# Design review: a minibinder against a Coccinellidae PARP catalytic domain-containing protein

The target was a PARP catalytic domain-containing protein from ladybird beetles (Coccinellidae), possibly a single domain of it. The site comprised a helix bearing exposed hydrophobic and basic side chains, together with neighbouring segments rich in aromatic residues.

Target sequence: MRLEDIASYLPLDWYPMDVTTSKYEMFEIEKGTEEYRKISEKFQGKHNMGPIFRIQNPLLFTKFYMKTLEYRLRGDYDILTLYHDSAQANVESIVTYNIDWRYGERFKYGPGVYFSTSSFRANKRANQDLGTDRAMFLVNVLVGRKQVARSGEFFPDFGYDTVVSPDAETYVKYFDHEYYPTYVQYYTSV

Starting binder, 63 residues in three helices: MTEEQRRLIAAARRLLARLLRAQGASDEEILRFFADFAESDRIIRSGDPEAQLAFSRRQRRRR

Predicted starting complex, target first:
């Protein structure tokens, strides 16, 4: 079964892929293309920057798409482009299963997945726990009704789906499938 | 809240089920995916952090 045979919901720029043999594909975006120009501008580059890959995982994207439709039924929502930094060793797990809060260690605002508004802030947070071989993810994140965090362990109150830090630089998501990693850049943090 | 939106959700669920089967999922695994989808939404609407933790721990054991 070919991806394009079922895929009116998938991004137009995805290469065809065989969903029976691969759960995901990663395609290095070619320097000199419009895609590379647009995406590379999102990665702030004072580190030793490596290749950028587009992530194509039809299951993860379809789960994310279903969540966007459910949010649409509730009312207005946004999809934000946010950053998540990880060790390069975690890339296969993330592109296969998504970012998983269950492997995190620090939960200032409770157990969830933490996203930064800039690659600089994501890098700085990761420096505390991760080595220098890094992978910066660009992530589409569903945001419906957000609540400003209070310090300490914390979950959103009834009706809120997202917590935002008081400085508005960190977004926290608590449930699966409300984010999709679109691109990853390998780099070495300096 | 439109009938069109509900139809799109139903179509996305059918697509997801076909993708899961193509990758070897059983009917039971497919039903569990959709049950988890519904349960997670119910838990966040409850505002109960202990329920959220309990749900997340159950999902972790499956991985």
């Amino acid at each position: 079964m070919r991806l394009e045979d079922i895929a009116s919901y998938l991004p137009l720029d995805w290469y065809p892929m065989d969903v029976t043999t691969s759960k995901y594909e990663m395609f290095e975006i070619e320097k000199g293309t419009e895609e590379y120009r647009k995406i590379s501008e999102k990665f702030q580059g004072k580190h030793n920057m490596g290749p950028i890959f587009r992530i194509q995982n039809p299951l993860l994207f379809t789960k994310f798409y279903m969540k966007t439709l459910e949010y649409r039924l509730r009312g207005d929502y946004d999809i934000l482009t946010l950053y998540h930094d990880s060790a390069q060793a975690n890339v296969e797990s993330i592109v296969t299963y998504n970012i998983d809060w269950r492997y995190g260690e620090r939960f200032k605002y409770g157990p969830g997945v933490y996203f930064s508004t800039s690659s600089f802030r994501a890098n700085k947070r990761a420096n505390q726990d991760l080595g220098t071989d890094r992978a910066m993810f660009l992530v589409n994140v569903l945001v419906g009704r957000k609540q400003v965090a209070r310090s300490g362990e914390f979950f959103p109150d009834f009706g809120y789906d997202t917590v935002v830090s008081p400085d508005a630089e960190t977004y926290v998501k608590y449930f699966d499938h409300e984010y999709y990693p679109t691109y990853v850049q390998y780099y070495t943090s300096v | 809240m439109t009938e069109e939106q509900r139809r799109l959700i139903a179509a996305a669920r059918r697509l997801l089920a076909r993708l899961l089967r193509a990758q070897g999922a059983s009917d039971e695994e497919i039903l569990r995916f959709f049950a988890d989808f519904a349960e997670s939404d119910r838990i966040i609407r409850s505002g109960d952090p202990e329920a959220q933790l309990a749900f997340s721990r159950r999902q972790r054991r499956r991985r």

All structures and binding effects described here were computed, and would need experiments to confirm them. Each mutant was made from and compared with the reference, meaning the best design up to that point.

1. L19I changed a helix 1 leucine that lay against target V19, P58 and L59. The substitution was predicted to be neutral and was not kept. Isoleucine retained only target L59, suggesting that full coverage of this hydrophobic patch was not essential.

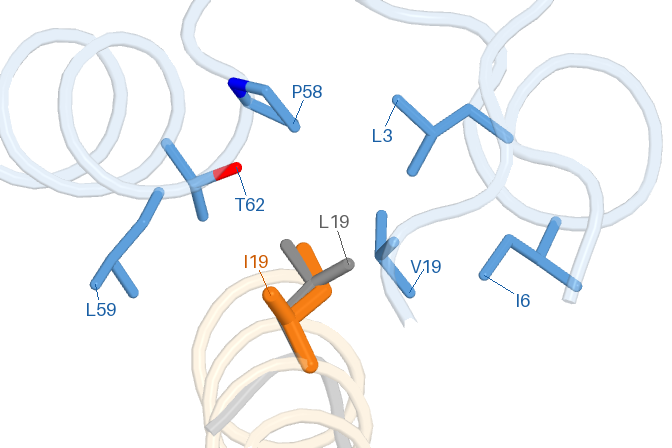
L19I near target V19, P58 and L59, with the old side chain gray, the new one orange and target residues blue. In every panel, a dashed line is a polar contact in that particular model; the text follows the consensus of the predictions, so the two can differ.

2. L15E replaced a helix 1 leucine that touched target I6, Y9 and T62. It was predicted to boost binding, and the mutant became the reference. Glutamate lay against target A7 and Y9, while binder A22 and R63 gained target M1 and Y103, respectively, and binder F37 lost target E70. A polar residue may suit this edge of the site, although no new salt bridge accounted for the gain.

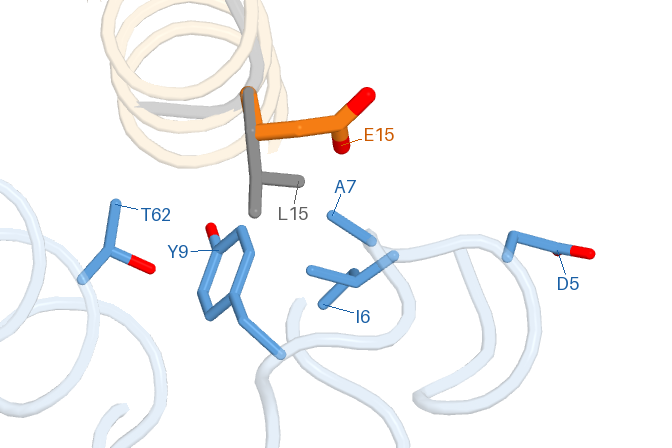
L15E beside target I6, A7, Y9 and T62.

3. R18Y exchanged a helix 1 arginine that hydrogen-bonded to the backbone of target D5. Predicted affinity was lower, so arginine stayed. Tyrosine rested on target I6 without that bond, and the nonpolar contact probably did not make up for it.

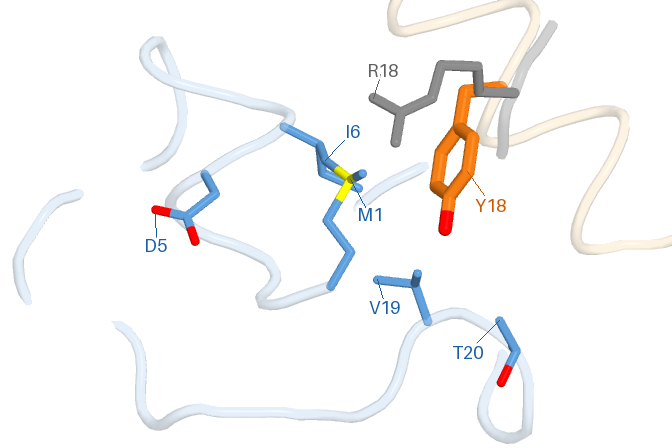
R18Y with target M1, D5 and I6.

4. Q5Y altered a glutamine early in helix 1 that contacted target R72 and L73. Affinity was expected to stay about the same, and the reference stood. Tyrosine met the same residues, so the larger ring apparently found little extra surface to use.

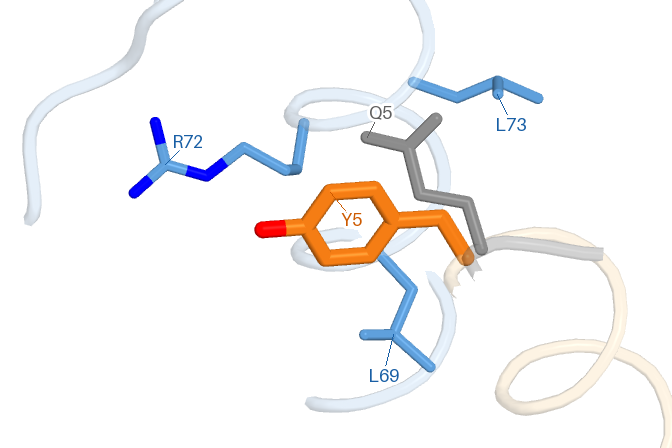
Q5Y alongside target L69, R72 and L73.

5. In helix 3, Q52Y replaced a glutamine resting on target F175. The change was predicted to be neutral and was set aside. Tyrosine touched target W101, F155, Y174 and F175, and hydrogen-bonded to W101 and the backbones of P111 and Y174. These richer contacts did not explain the unchanged outcome.

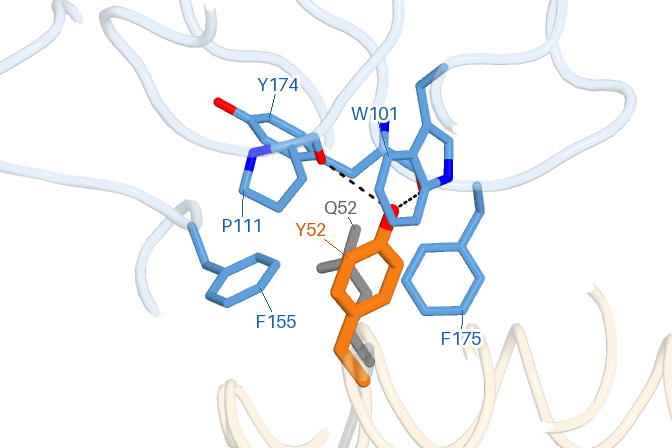
Q52Y among target W101, P111, F155, Y174 and F175.

6. R62K swapped an arginine at the end of helix 3 that only grazed target Y97. Predicted affinity was essentially unchanged, and arginine was retained. Lysine made no lasting contact, consistent with a position that contributed little to the interface.

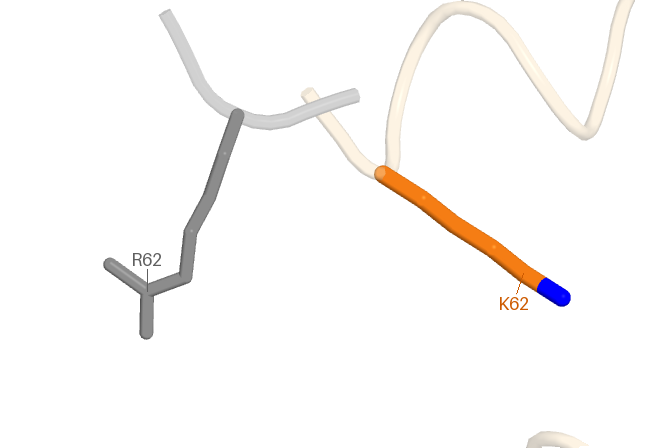
R62K, with the old binder overlaid on the new pose and no target residue near enough to draw.

7. L16I changed a helix 1 leucine seated among target L59, T62, K63 and M66. The substitution was expected to enhance affinity and was carried forward. The binder shifted, placing isoleucine against target Y9, T62, Y65 and M66. Binder E15 gained hydrogen bonds to target S8, while binder L19 and L20 left target L59. The benefit may have come from this repositioning more than from any fixed preference for isoleucine.

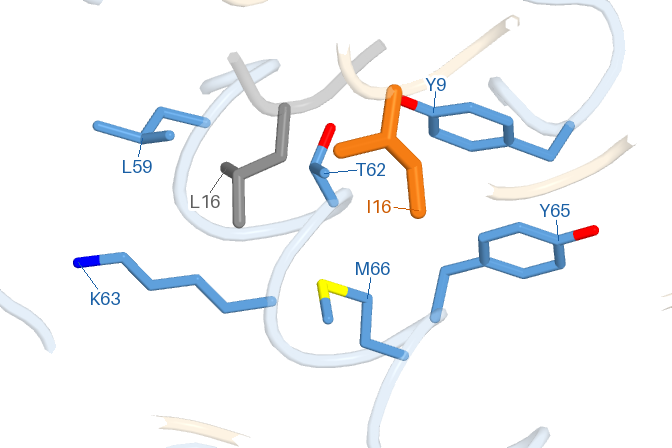
L16I amid target Y9, L59, T62, K63, Y65 and M66.

8. F33E replaced a helix 2 phenylalanine that leaned on target K63 and M66. It was predicted to be beneficial and entered the reference. Glutamate formed a salt bridge with target K63, probably a better match for the lysine's charge than an aromatic ring. The pose moved again: binder Q5, L8 and I9 gained contacts along the target helix, and binder E15 lost its bonds to target S8.

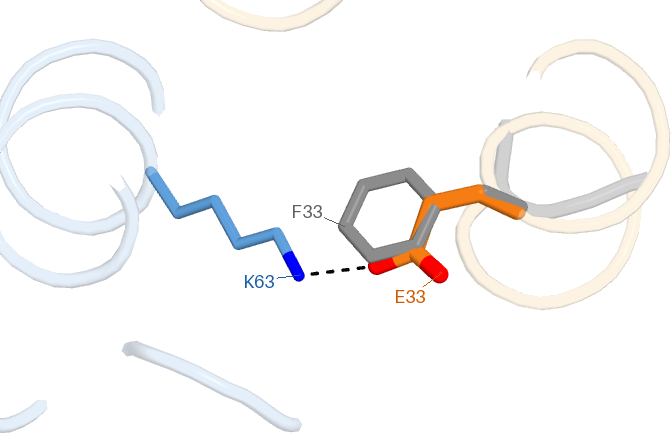
F33E and target K63, with the old binder superimposed on the new pose.

9. I44F enlarged a helix 2 isoleucine that touched target Y174 and F175. Binding was predicted to be similar, so isoleucine remained. Phenylalanine kept target F175 and reached R74, G159, Y160 and D161. Losses elsewhere, including the salt bridge from binder R63 to target D100, may have offset the added packing.

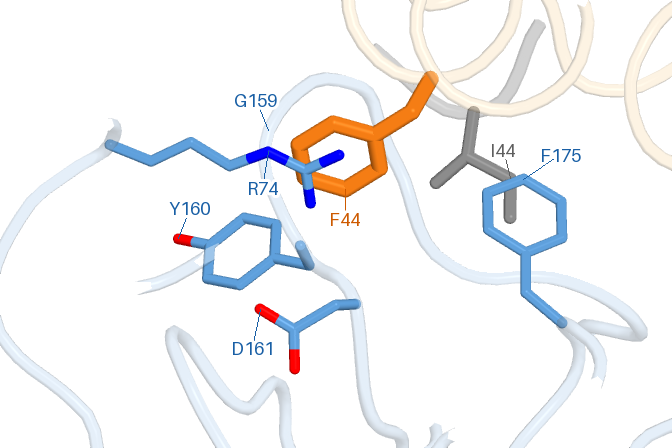
I44F near target R74, Y160 and F175, with the old binder overlaid on the new pose.

10. Q23I exchanged a glutamine late in helix 1 that contacted target K23. This was predicted to diminish binding and was dropped. Isoleucine instead met target V19 and L59, and the pose shifted, separating binder R13 from target M66 and binder E15 from target T62. The new hydrophobic contact may have come at the expense of the rest of the helix.

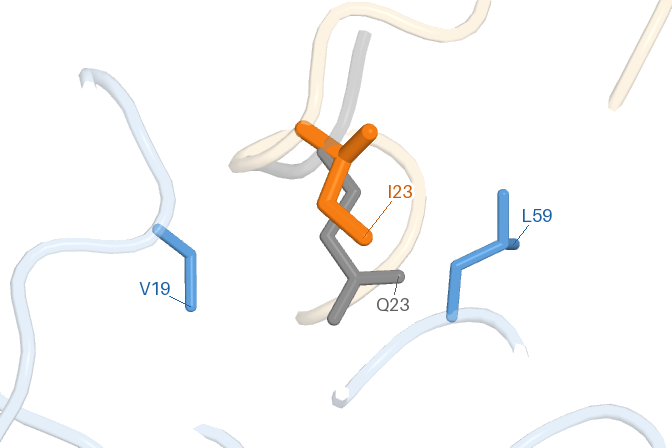
Q23I with target V19 and L59, the old binder laid over the new pose.

11. L8R put a positive charge in place of a helix 1 leucine that touched target L69. The predicted effect was neutral, and leucine was kept. Arginine preserved that contact, plausibly through the nonpolar part of its side chain.

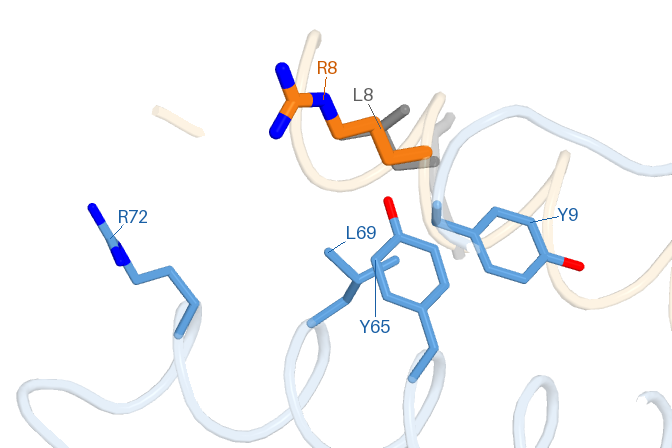
L8R beside target Y9, Y65, L69 and R72.

12. Q59E altered a helix 3 glutamine in marginal contact with target R102. Predicted affinity stayed level, leaving the reference as it was. Glutamate made a salt bridge and a backbone hydrogen bond with target R102, but also sat near target D176, where repulsion may have cancelled the gain.

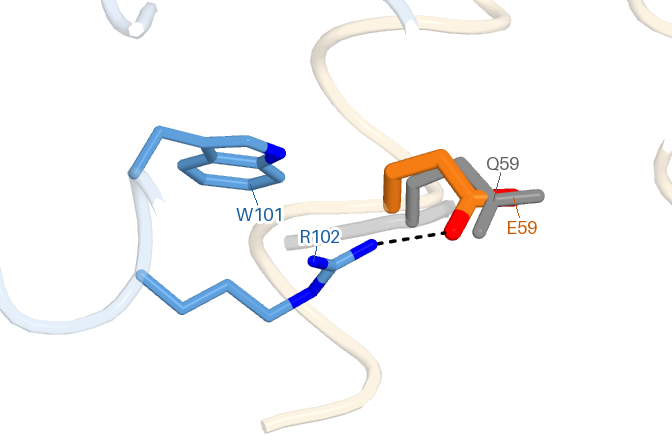
Q59E by target W101 and R102, with the old binder superimposed on the new pose.

13. F55I replaced a helix 3 phenylalanine that just brushed target R102. It was predicted to be neutral and was not adopted. Isoleucine had no persistent target partner, suggesting that the ring had added little.

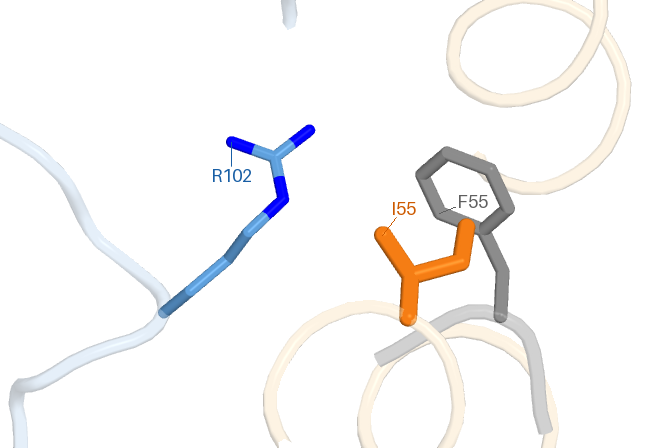
F55I and target R102.

14. R13F changed a helix 1 arginine lying against target M66. The substitution was expected to reduce affinity, and arginine stayed. Phenylalanine still touched that methionine, but binder Q5 lost target R72 and binder I9 lost target E70. The rigid ring may have disturbed how the start of helix 1 was seated.

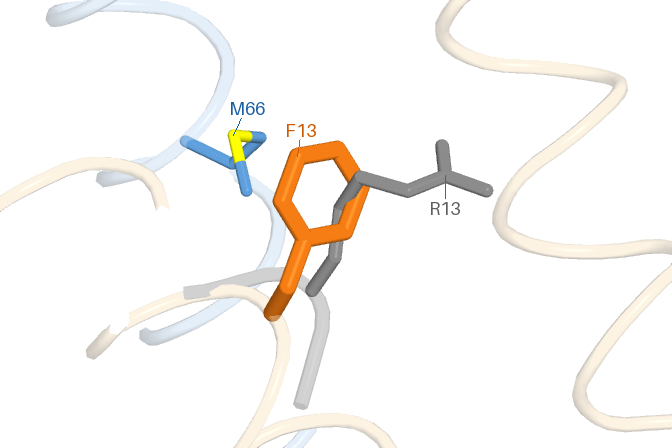
R13F next to target M66.

15. S56F replaced a small helix 3 serine that touched target W101. Predicted affinity was higher, and this mutant became the reference. Phenylalanine packed among target W101, F107, P111 and F154, and binder Q59 also gained target W101. The ring probably filled an aromatic hollow that serine had left largely empty.

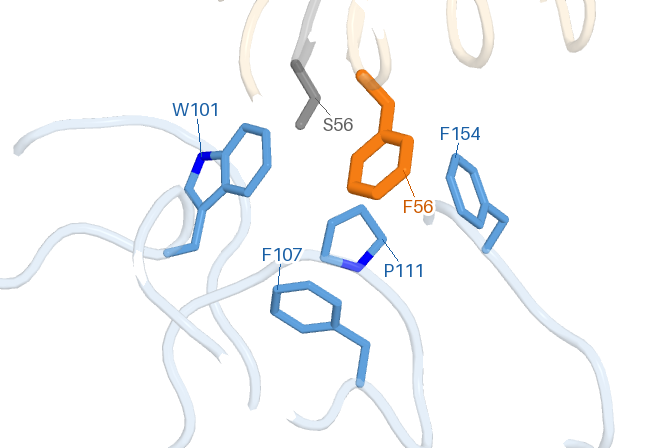
S56F among target W101, F107, P111 and F154.

16. L8E placed a negative charge at the helix 1 leucine that contacted target L69. It was predicted to be deleterious and was discarded. Glutamate kept that contact and added a salt bridge to target R72, while binder R60 lost its hydrogen bond to the backbone of target R102. Since arginine had been tolerated here, glutamate's shorter nonpolar stretch may have covered target L69 less well, though the contacts did not settle this.

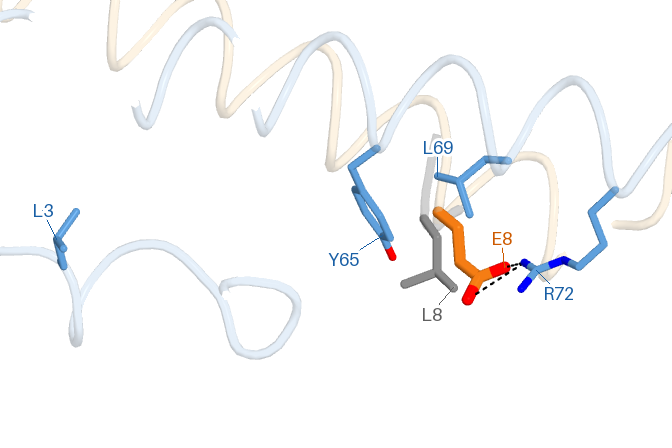
L8E with target Y65, L69 and R72.

17. I16L restored leucine where the helix 1 isoleucine now touched target T62, K63 and M66. The reversal was predicted to be neutral, so isoleucine remained. Leucine met the same residues, while the pose shifted and other helix 1 contacts were traded. Isoleucine's earlier advantage therefore seemed to depend on the surrounding sequence and pose.

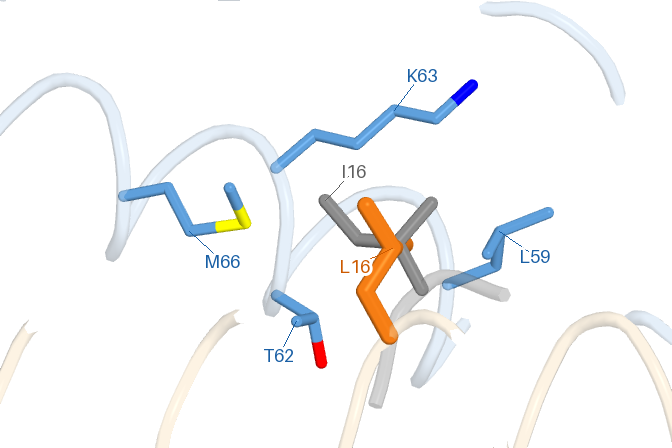
I16L amid target L59, T62, K63 and M66.

The best design overall carried L15E/L16I/F33E/S56F. Its predicted binding was far better than that of the starting binder, and its interface was modelled with confidence.

Final sequence: MTEEQRRLIAAARREIARLLRAQGASDEEILREFADFAESDRIIRSGDPEAQLAFFRRQRRRR

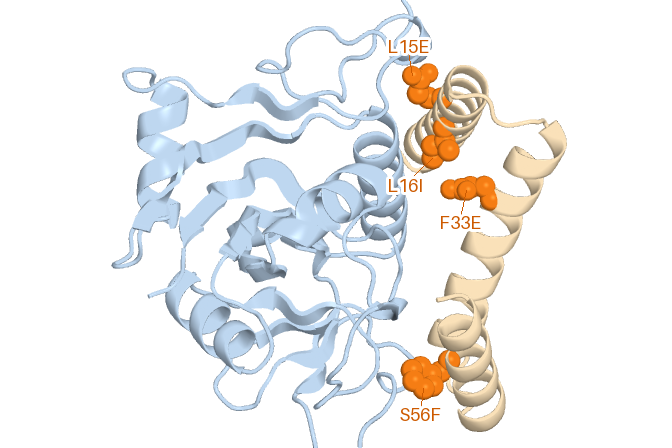
The whole final complex, with the target pale blue, the binder pale orange and the L15E/L16I/F33E/S56F side chains as orange spheres.

The predictions favored a binder that covered both the target helix and the adjacent aromatic surface. On helix 1, nonpolar side chains at binder positions 8, 9, 12, 16, 19 and 20 lined target L59, T62, M66 and L69. Either isoleucine or leucine served at position 16 in the final setting, and glutamate was preferred to leucine at 15. On helix 2, acidic binder E33 and D41 paired with target K63 and K67, while hydrophobic binder F37 and I44 covered target M66 and F175, respectively. On helix 3, the predictions favored an aromatic ring at position 56 against target W101, F107, P111 and F154, with binder Q59, R60 and the following loop's R63 hydrogen-bonding to target R102.

The predictions argued against aromatic replacements for binder R13 and R18, isoleucine at 23 and glutamate at 8. The substitutions tried at binder positions 5, 19, 44, 52, 55, 59 and 62 made little difference. Extra contacts or a new salt bridge did not reliably raise predicted affinity, particularly when a like charge lay nearby or contacts elsewhere were lost.